Client: The target is profilin from unclassified Caudoviricetes: MKTLDKIAQLTDAQLTYGLLKYLGYDIFDCGDHDETSPHCWPGNREATEMASTKGIVTIGLMGEIHFENKGVSQPIHYADVVGMNLNRIVVNDGVCAVRIDGHGQYVVSTYMGMDPEATCYVHGSDLYKALCYGFIMYHCNGTLDVPDILVK

My starting minibinder is: IKNLKIKEKNTTVQATFEDEEEGVTYVLFVGKDLETGEPDFDNIMVLEYPPEDGDPAAYAELVVPPSDEFMEFLEENGIFDALREFVEQ

Here is the predicted structure of the unmutated complex.
């Protein structure tokens, strides 16, 4: 695991991981066999069983992120995660208000680290990406730990 | 309602339309089921634009989830059926 401290500079894969982590998905790193690691690989048999009964997230040996459910594996990106979880990305208790400023940009407001004294704003022309950054900032309190394979 | 426009973006289908009575413009976002590709109306959000001739300090607001009353409004105006039909094509 590596600690990242610039949330607005996450790669698409790191952003996708952060969303899946805070949304509570079961995440497994195919190259991680350390039983003390957060995403220790459970073995091929157990992973197949879990994927056949419920959805799981896998991080491959090349850093590829897949959602595996009922025998179907597909690549997944943060925009897909947003579409799957529209009603969960906006955190009402954290005040994720969305407005459009005078320049046509989306403005997402949130409490960084769930702290109402640490209000922050995310701007962007892409609603989904702005919502993703806002959601991550609400949960992470300024840093995100990611699997080493997602860091070049 | 008027000016209904539907498009896809990533794993969502989106409907833009106006409420003639109040002058509000809505952008409706509905997630698609990854297995079937069908709209999942339990996975939905709405961006509400205030009337152009209303309060100049008003701005668009995101509503998640829409109220039960708004969901009934969508169904009565055939929005759900229009979204289902669009995805089938």
């Amino acid at each position: 695991m590596k600690t990242l401290d610039k949330i607005a500079q996450l790669t698409d894969a790191q952003l996708t991981y952060g969303l899946l982590k805070y949304l509570g998905y079961d995440i497994f790193d195919c190259g991680d066999h350390d039983e003390t690691s957060p995403h220790c690989w459970p073995g091929n048999r157990e992973a197949t069983e879990m994927a056949s009964t419920k959805g799981i997230v896998t991080i491959g040996l090349m850093g590829e992120i897949h959602f595996e459910n009922k025998g179907v594996s597909q690549p997944i990106h943060y925009a897909d995660v947003v579409g799957m979880n529209l009603n969960r990305i906006v955190v009402n208790d954290g005040v994720c208000a969305v407005r459009i400023d005078g320049h046509g940009q989306y403005v997402v407001s949130t409490y960084m680290g769930m702290d109402p004294e640490a209000t922050c704003y995310v701007h962007g022309s892409d609603l989904y990406k702005a919502l993703c950054y806002g959601f991550i900032m609400y949960h992470c309190n300024g840093t995100l730990d990611v699997p080493d394979i997602l860091v070049k | 309602i008027k000016n209904l426009k539907i498009k896809e973006k990533n794993t969502t289908v989106q409907a833009t339309f106006e409420d003639e009575e109040e002058g509000v413009t809505y952008v409706l976002f509905v997630g698609k089921d990854l297995e079937t590709g069908e709209p999942d109306f339990d996975n939905i959000m709405v961006l509400e634009y205030p009337p152009e001739d209303g309060d100049p300090a008003a701005y668009a607001e995101l509503v998640v989830p829409p109220s039960d009353e708004f969901m009934e409004f969508l169904e009565e105006n055939g929005i759900f059926d229009a979204l289902r039909e669009f995805v089938e094509q």

Consultant: All structures and outcomes here are model predictions, untested by experiment.

Client: With that minibinder as the template, does L34P with D42A leave binding unchanged?

Consultant: No, predicted binding goes down. Binder loop residue L34 rests against target F67 and M84, while the backbone of binder D42 hydrogen-bonds to target N87. The mutant cannot be placed reliably. Proline may distort its loop, but either edit could be responsible.

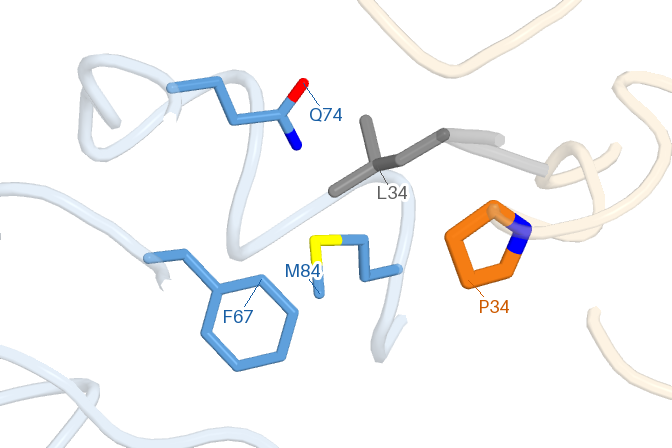
L34P near target F67, Q74 and M84, with the old side chain gray, the new one orange and target residues blue. In every panel, a dashed line is a polar contact in that particular model; a bond that most other predictions lack is treated as absent in the text.

Client: Describe the predicted binding consequence of E35K with N43F.

Consultant: Decline, and a steep one. In the template's loops, E35 hydrogen-bonds to target N69, and N43 to the backbone of target G83, M84 and L86. Phenylalanine's ring cannot make those bonds, a plausible reason why no trustworthy complex emerges.

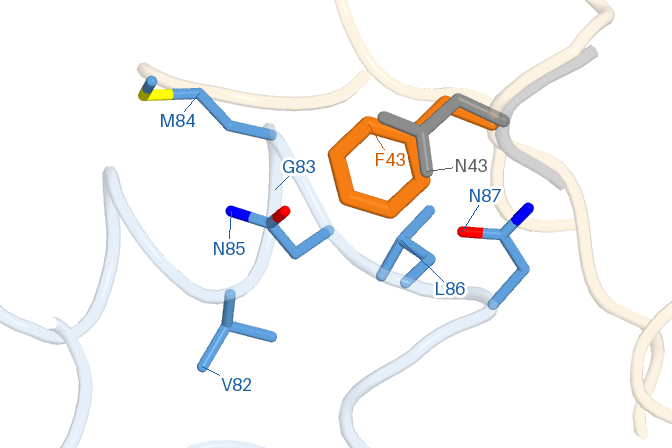
N43F laid onto the earlier design's pose, beside target residues V82 through N87.

Client: Can I order Y49A with L62I without worrying about losing binding?

Consultant: No, predicted binding drops. Both are binder strand residues: Y49 covers target I100, and L62 meets target V90 and V98. Losing the ring and moving the branch point may loosen this hydrophobic fit, though the mutant's placement is too uncertain to tell.

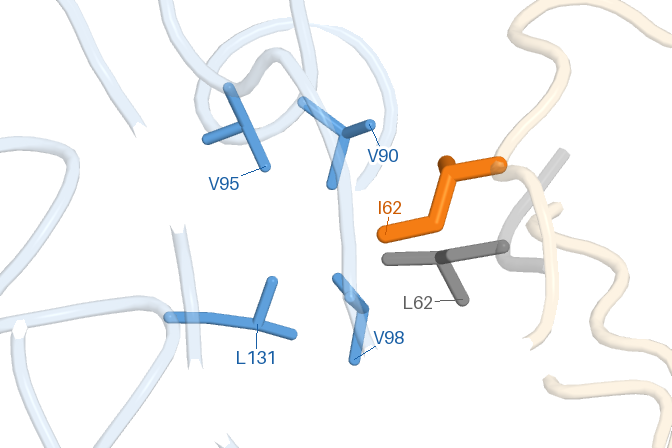
L62I with target V90, V95, V98 and L131.

Client: N43G with L62I: keep or toss, binding-wise?

Consultant: Toss; predicted binding worsens, again without a dependable arrangement. Glycine removes the amide that reaches the target backbone around G83. L62I appears in both this mutant and the last, but never alone, so its share is unclear.

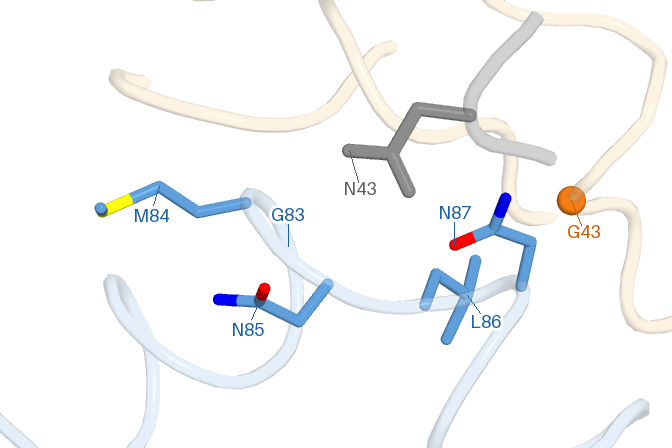
N43G beside target residues G83 through N87.

Client: Does V30F with Y59N leave binding unchanged?

Consultant: No, modelled binding goes down. Binder strand residue V30 only grazes target L86, while loop residue Y59 leans on target R99. The new ring might crowd its surroundings, or asparagine might offer too little surface; the docking is too uncertain to say.

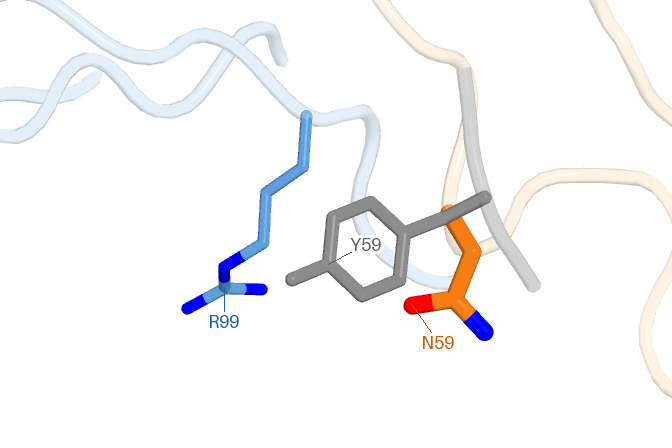
Y59N next to target R99.

Client: A verdict on the predicted effect of K9E with L34F?

Consultant: Improvement. Binder loop residue 9 trades a salt bridge with target D126 for a hydrogen bond to target Y128. F34 retains leucine's partners, target F67 and M84, and also reaches Q74, I76 and D80. The broad ring seems to fill this patch better, though the edits are not separated. Both enter the template.

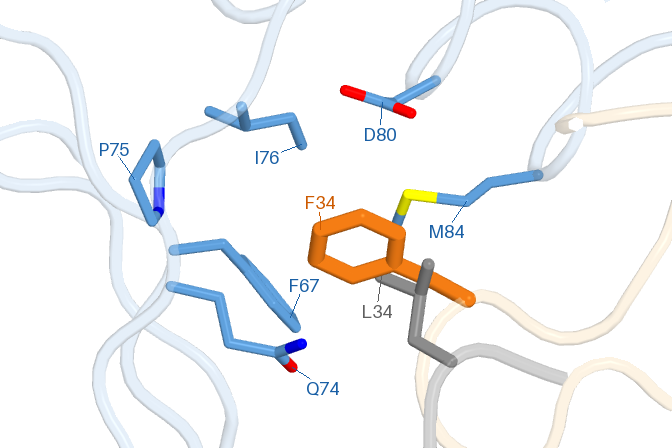
L34F among target F67, Q74, P75, I76, D80 and M84.

Client: Can I order F34N with V64P without risking binding?

Consultant: No, expect binding to drop. Small, polar N34 holds on to only M84 of the ring's target partners. In another binder loop, V64 touches target V90 and makes a backbone hydrogen bond to target N92; proline, which lacks a backbone NH, merely brushes N92.

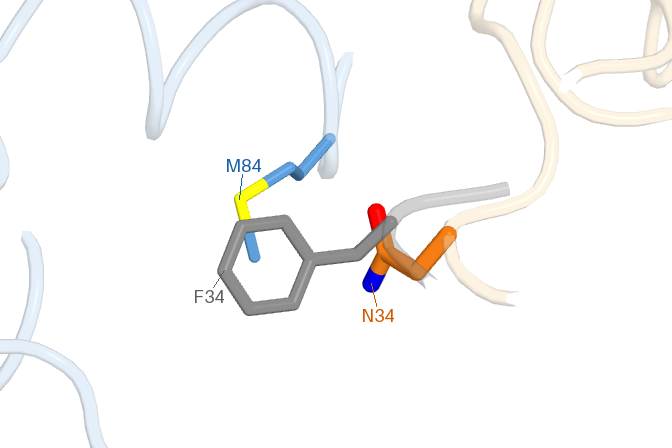
F34N by target M84, with the old binder laid onto the new pose.

Client: T12H with F34L: keep or toss?

Consultant: Toss; predicted binding worsens sharply, and the placement becomes unreliable. Binder strand residue T12 sits against target Y128 and hydrogen-bonds to it, a fit histidine may not reproduce. Going back to leucine also gives up the ring's wider reach.

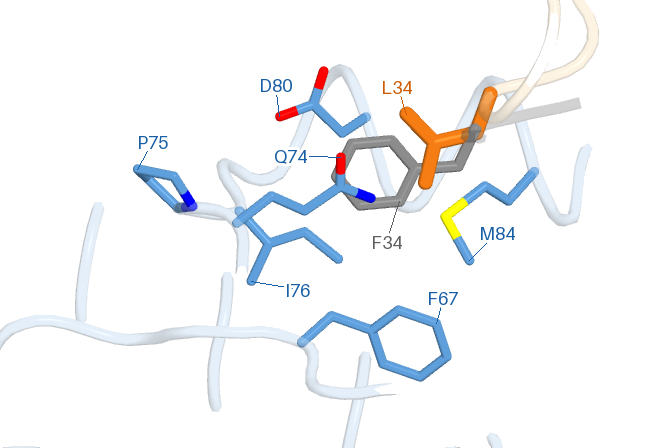
F34L among target F67, Q74, P75, I76, D80 and M84.

Client: Does V30A with E35S leave binding unchanged?

Consultant: Yes, about unchanged in the predictions, so the template stays. Binder A30 skims target L86 just as valine does. S35 gives up glutamate's hydrogen bond to target N69 and only grazes target Q74, which suggests that bond is dispensable.

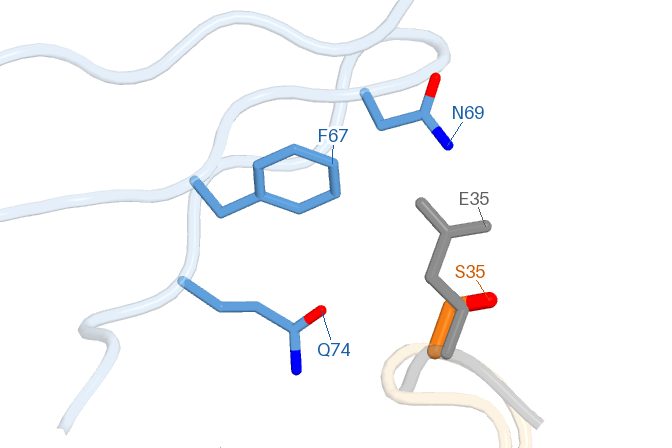
E35S near target F67, N69 and Q74.

Client: What is predicted for E9W with N43W?

Consultant: Decline, a large one, with no credible complex. The template's E9 hydrogen-bonds to target Y128, and its N43 to the target backbone at G83, M84, L86 and N87. Tryptophan is probably too bulky to stand in for that compact amide.

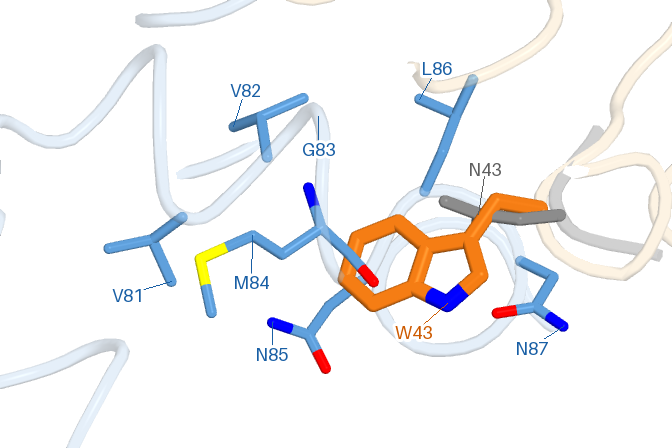
N43W laid onto the earlier design's pose, beside target residues V81 through N87.

Client: Can I order E35M with L62Q and not lose binding?

Consultant: Yes, binding is predicted to improve. Binder M35 exchanges the hydrogen bond to target N69 for packing across F67, N69, V72 and Q74, a partly nonpolar surface that plausibly suits methionine. Q62 retains contact with target V90 and V98, adds A97, and bonds to V98's backbone, including main chain to main chain as paired strands do. Both edits join the template and share the credit.

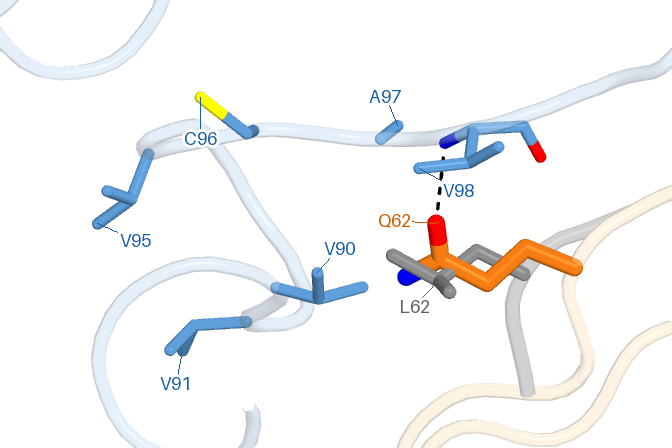
L62Q with target V90, V91, V95, C96, A97 and V98.

Client: M45Y with Q62W: keep or toss?

Consultant: Toss; predicted binding worsens greatly. Binder strand residue M45 lies on target V90 and V98, whereas tyrosine meets L86 and V90. W62 loses the bonds to V98 and hardly reaches V90, and binder A60 loses its backbone bond with target I100. The large rings seem to pry the strands apart.

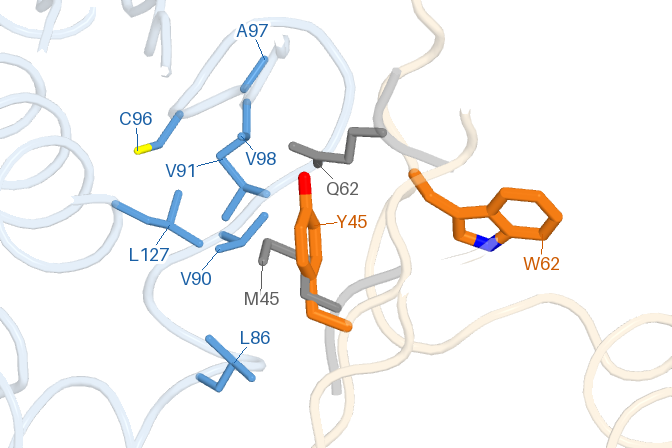
Q62W and M45Y with target L86, V90, V91, C96, A97, V98 and L127.

Client: Does F34P with M35D leave binding unchanged?

Consultant: No, computed binding goes down. Binder P34 has no lasting contact with the target, and D35 swaps methionine's packing for a salt bridge with target K70. That charge pair apparently cannot replace the cover over target F67 and its neighbours.

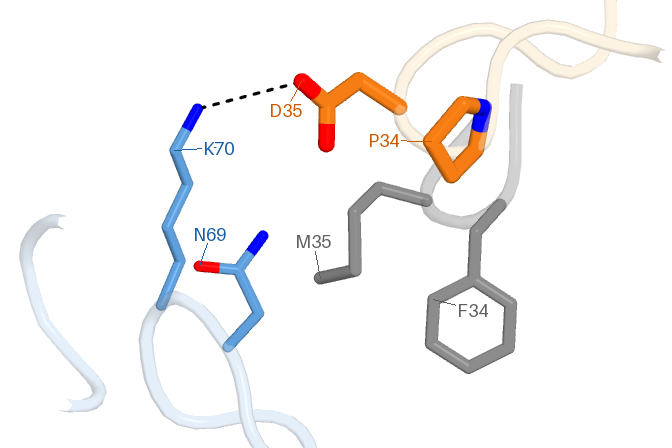
F34P and M35D near target N69 and K70, with the old binder laid onto the new pose.

Client: A verdict on predicted binding for T12M with N43L?

Consultant: Decline. Binder M12 touches target L86 and Y128 but loses threonine's hydrogen bond. L43, close to asparagine in size, touches target M84 and N87 yet forfeits the bonds to the target backbone. Filling the space seems insufficient without the polar groups.

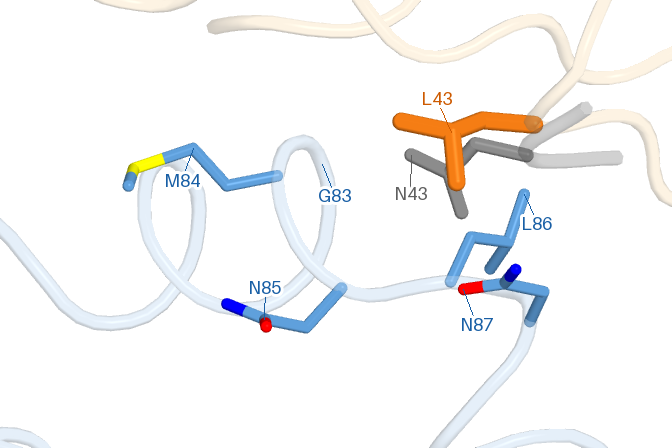
N43L beside target residues G83 through N87.

Client: Can I order T12W with M45S without worrying about binding?

Consultant: No, predicted binding drops, and the binder shifts position. W12 spreads over target L86, L127 and Y128, but without threonine's hydrogen bond. S45 looks too short to replace methionine against target V90 and V98.

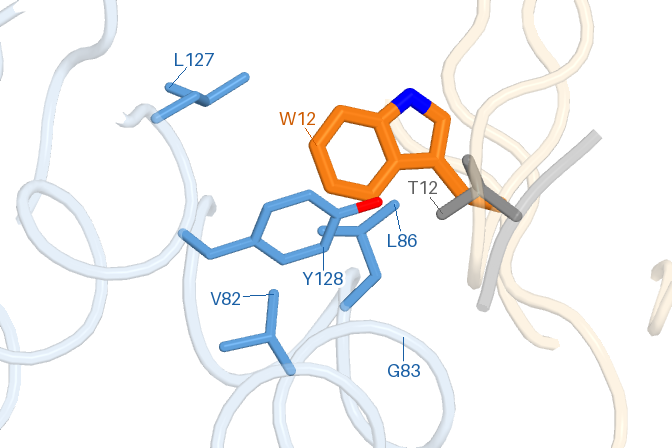
T12W with target V82, G83, L86, L127 and Y128.

Client: V64D with P66I: keep or toss?

Consultant: Keep; predicted binding improves, and this becomes the template. Binder D64 touches only target N92, where valine also meets V90 and V91. Loop position 66 makes no persistent target contact before or after. The contacts do not explain the gain.

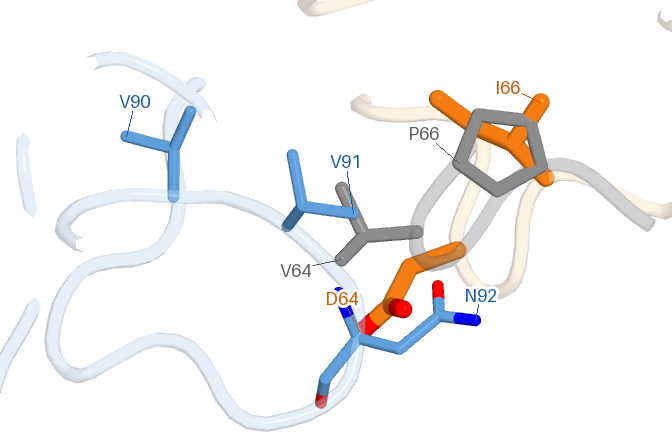
V64D and P66I near target V90, V91 and N92.

Client: Does F34V with E61Y leave binding unchanged?

Consultant: No, predicted binding goes far down. Binder V34 touches target F67 and M84 but misses Q74, I76 and D80. Strand position 61 only skims target V98 and R99 as either residue, so losing the ring is the likelier cause.

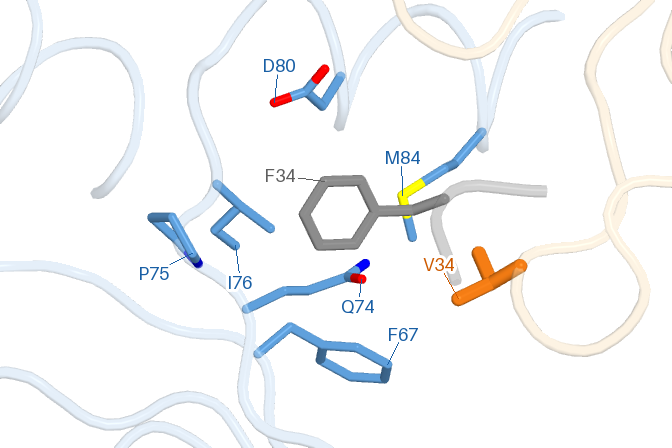
F34V among target F67, Q74, P75, I76, D80 and M84.

Client: Which design comes out best?

Consultant: The one carrying K9E, L34F, E35M, L62Q, V64D and P66I, with a confidently modelled interface and far better predicted binding than the start: IKNLKIKEENTTVQATFEDEEEGVTYVLFVGKDFMTGEPDFDNIMVLEYPPEDGDPAAYAEQVDPISDEFMEFLEENGIFDALREFVEQ

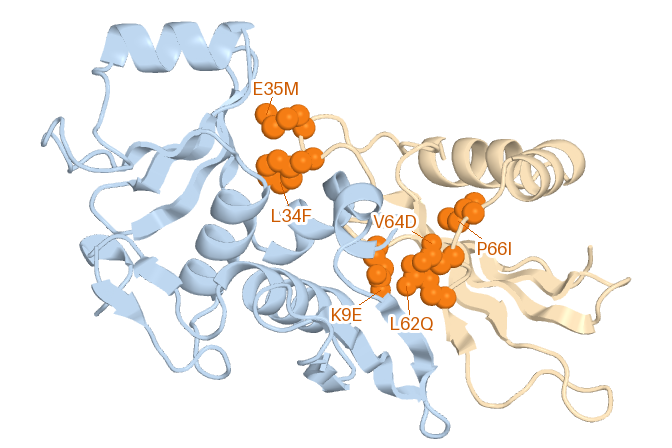
The whole final complex, with the target pale blue, the binder pale orange and side chains that differ from the start as orange spheres.

Client: What does this target want from a binder?

Consultant: The predictions favor an aromatic ring at binder position 34 and a flexible hydrophobic chain at 35, together covering the target surface around F67, V72 and I76. They favor asparagine at 43, bonding to the target backbone around G83 to N87, and threonine at 12 and glutamate at 9, bonding to target Y128. Along the target's V98 to I100 strand, they favor nonpolar packing from binder M45 and L47 and backbone pairing through A60 and Q62. D64 and I66 accompany a predicted gain with no clear cause.

They disfavor smaller residues or proline at 34, replacing N43 or T12, and large rings at 45 and 62. Every mutant carries a pair of edits, so these preferences for single positions remain inferences.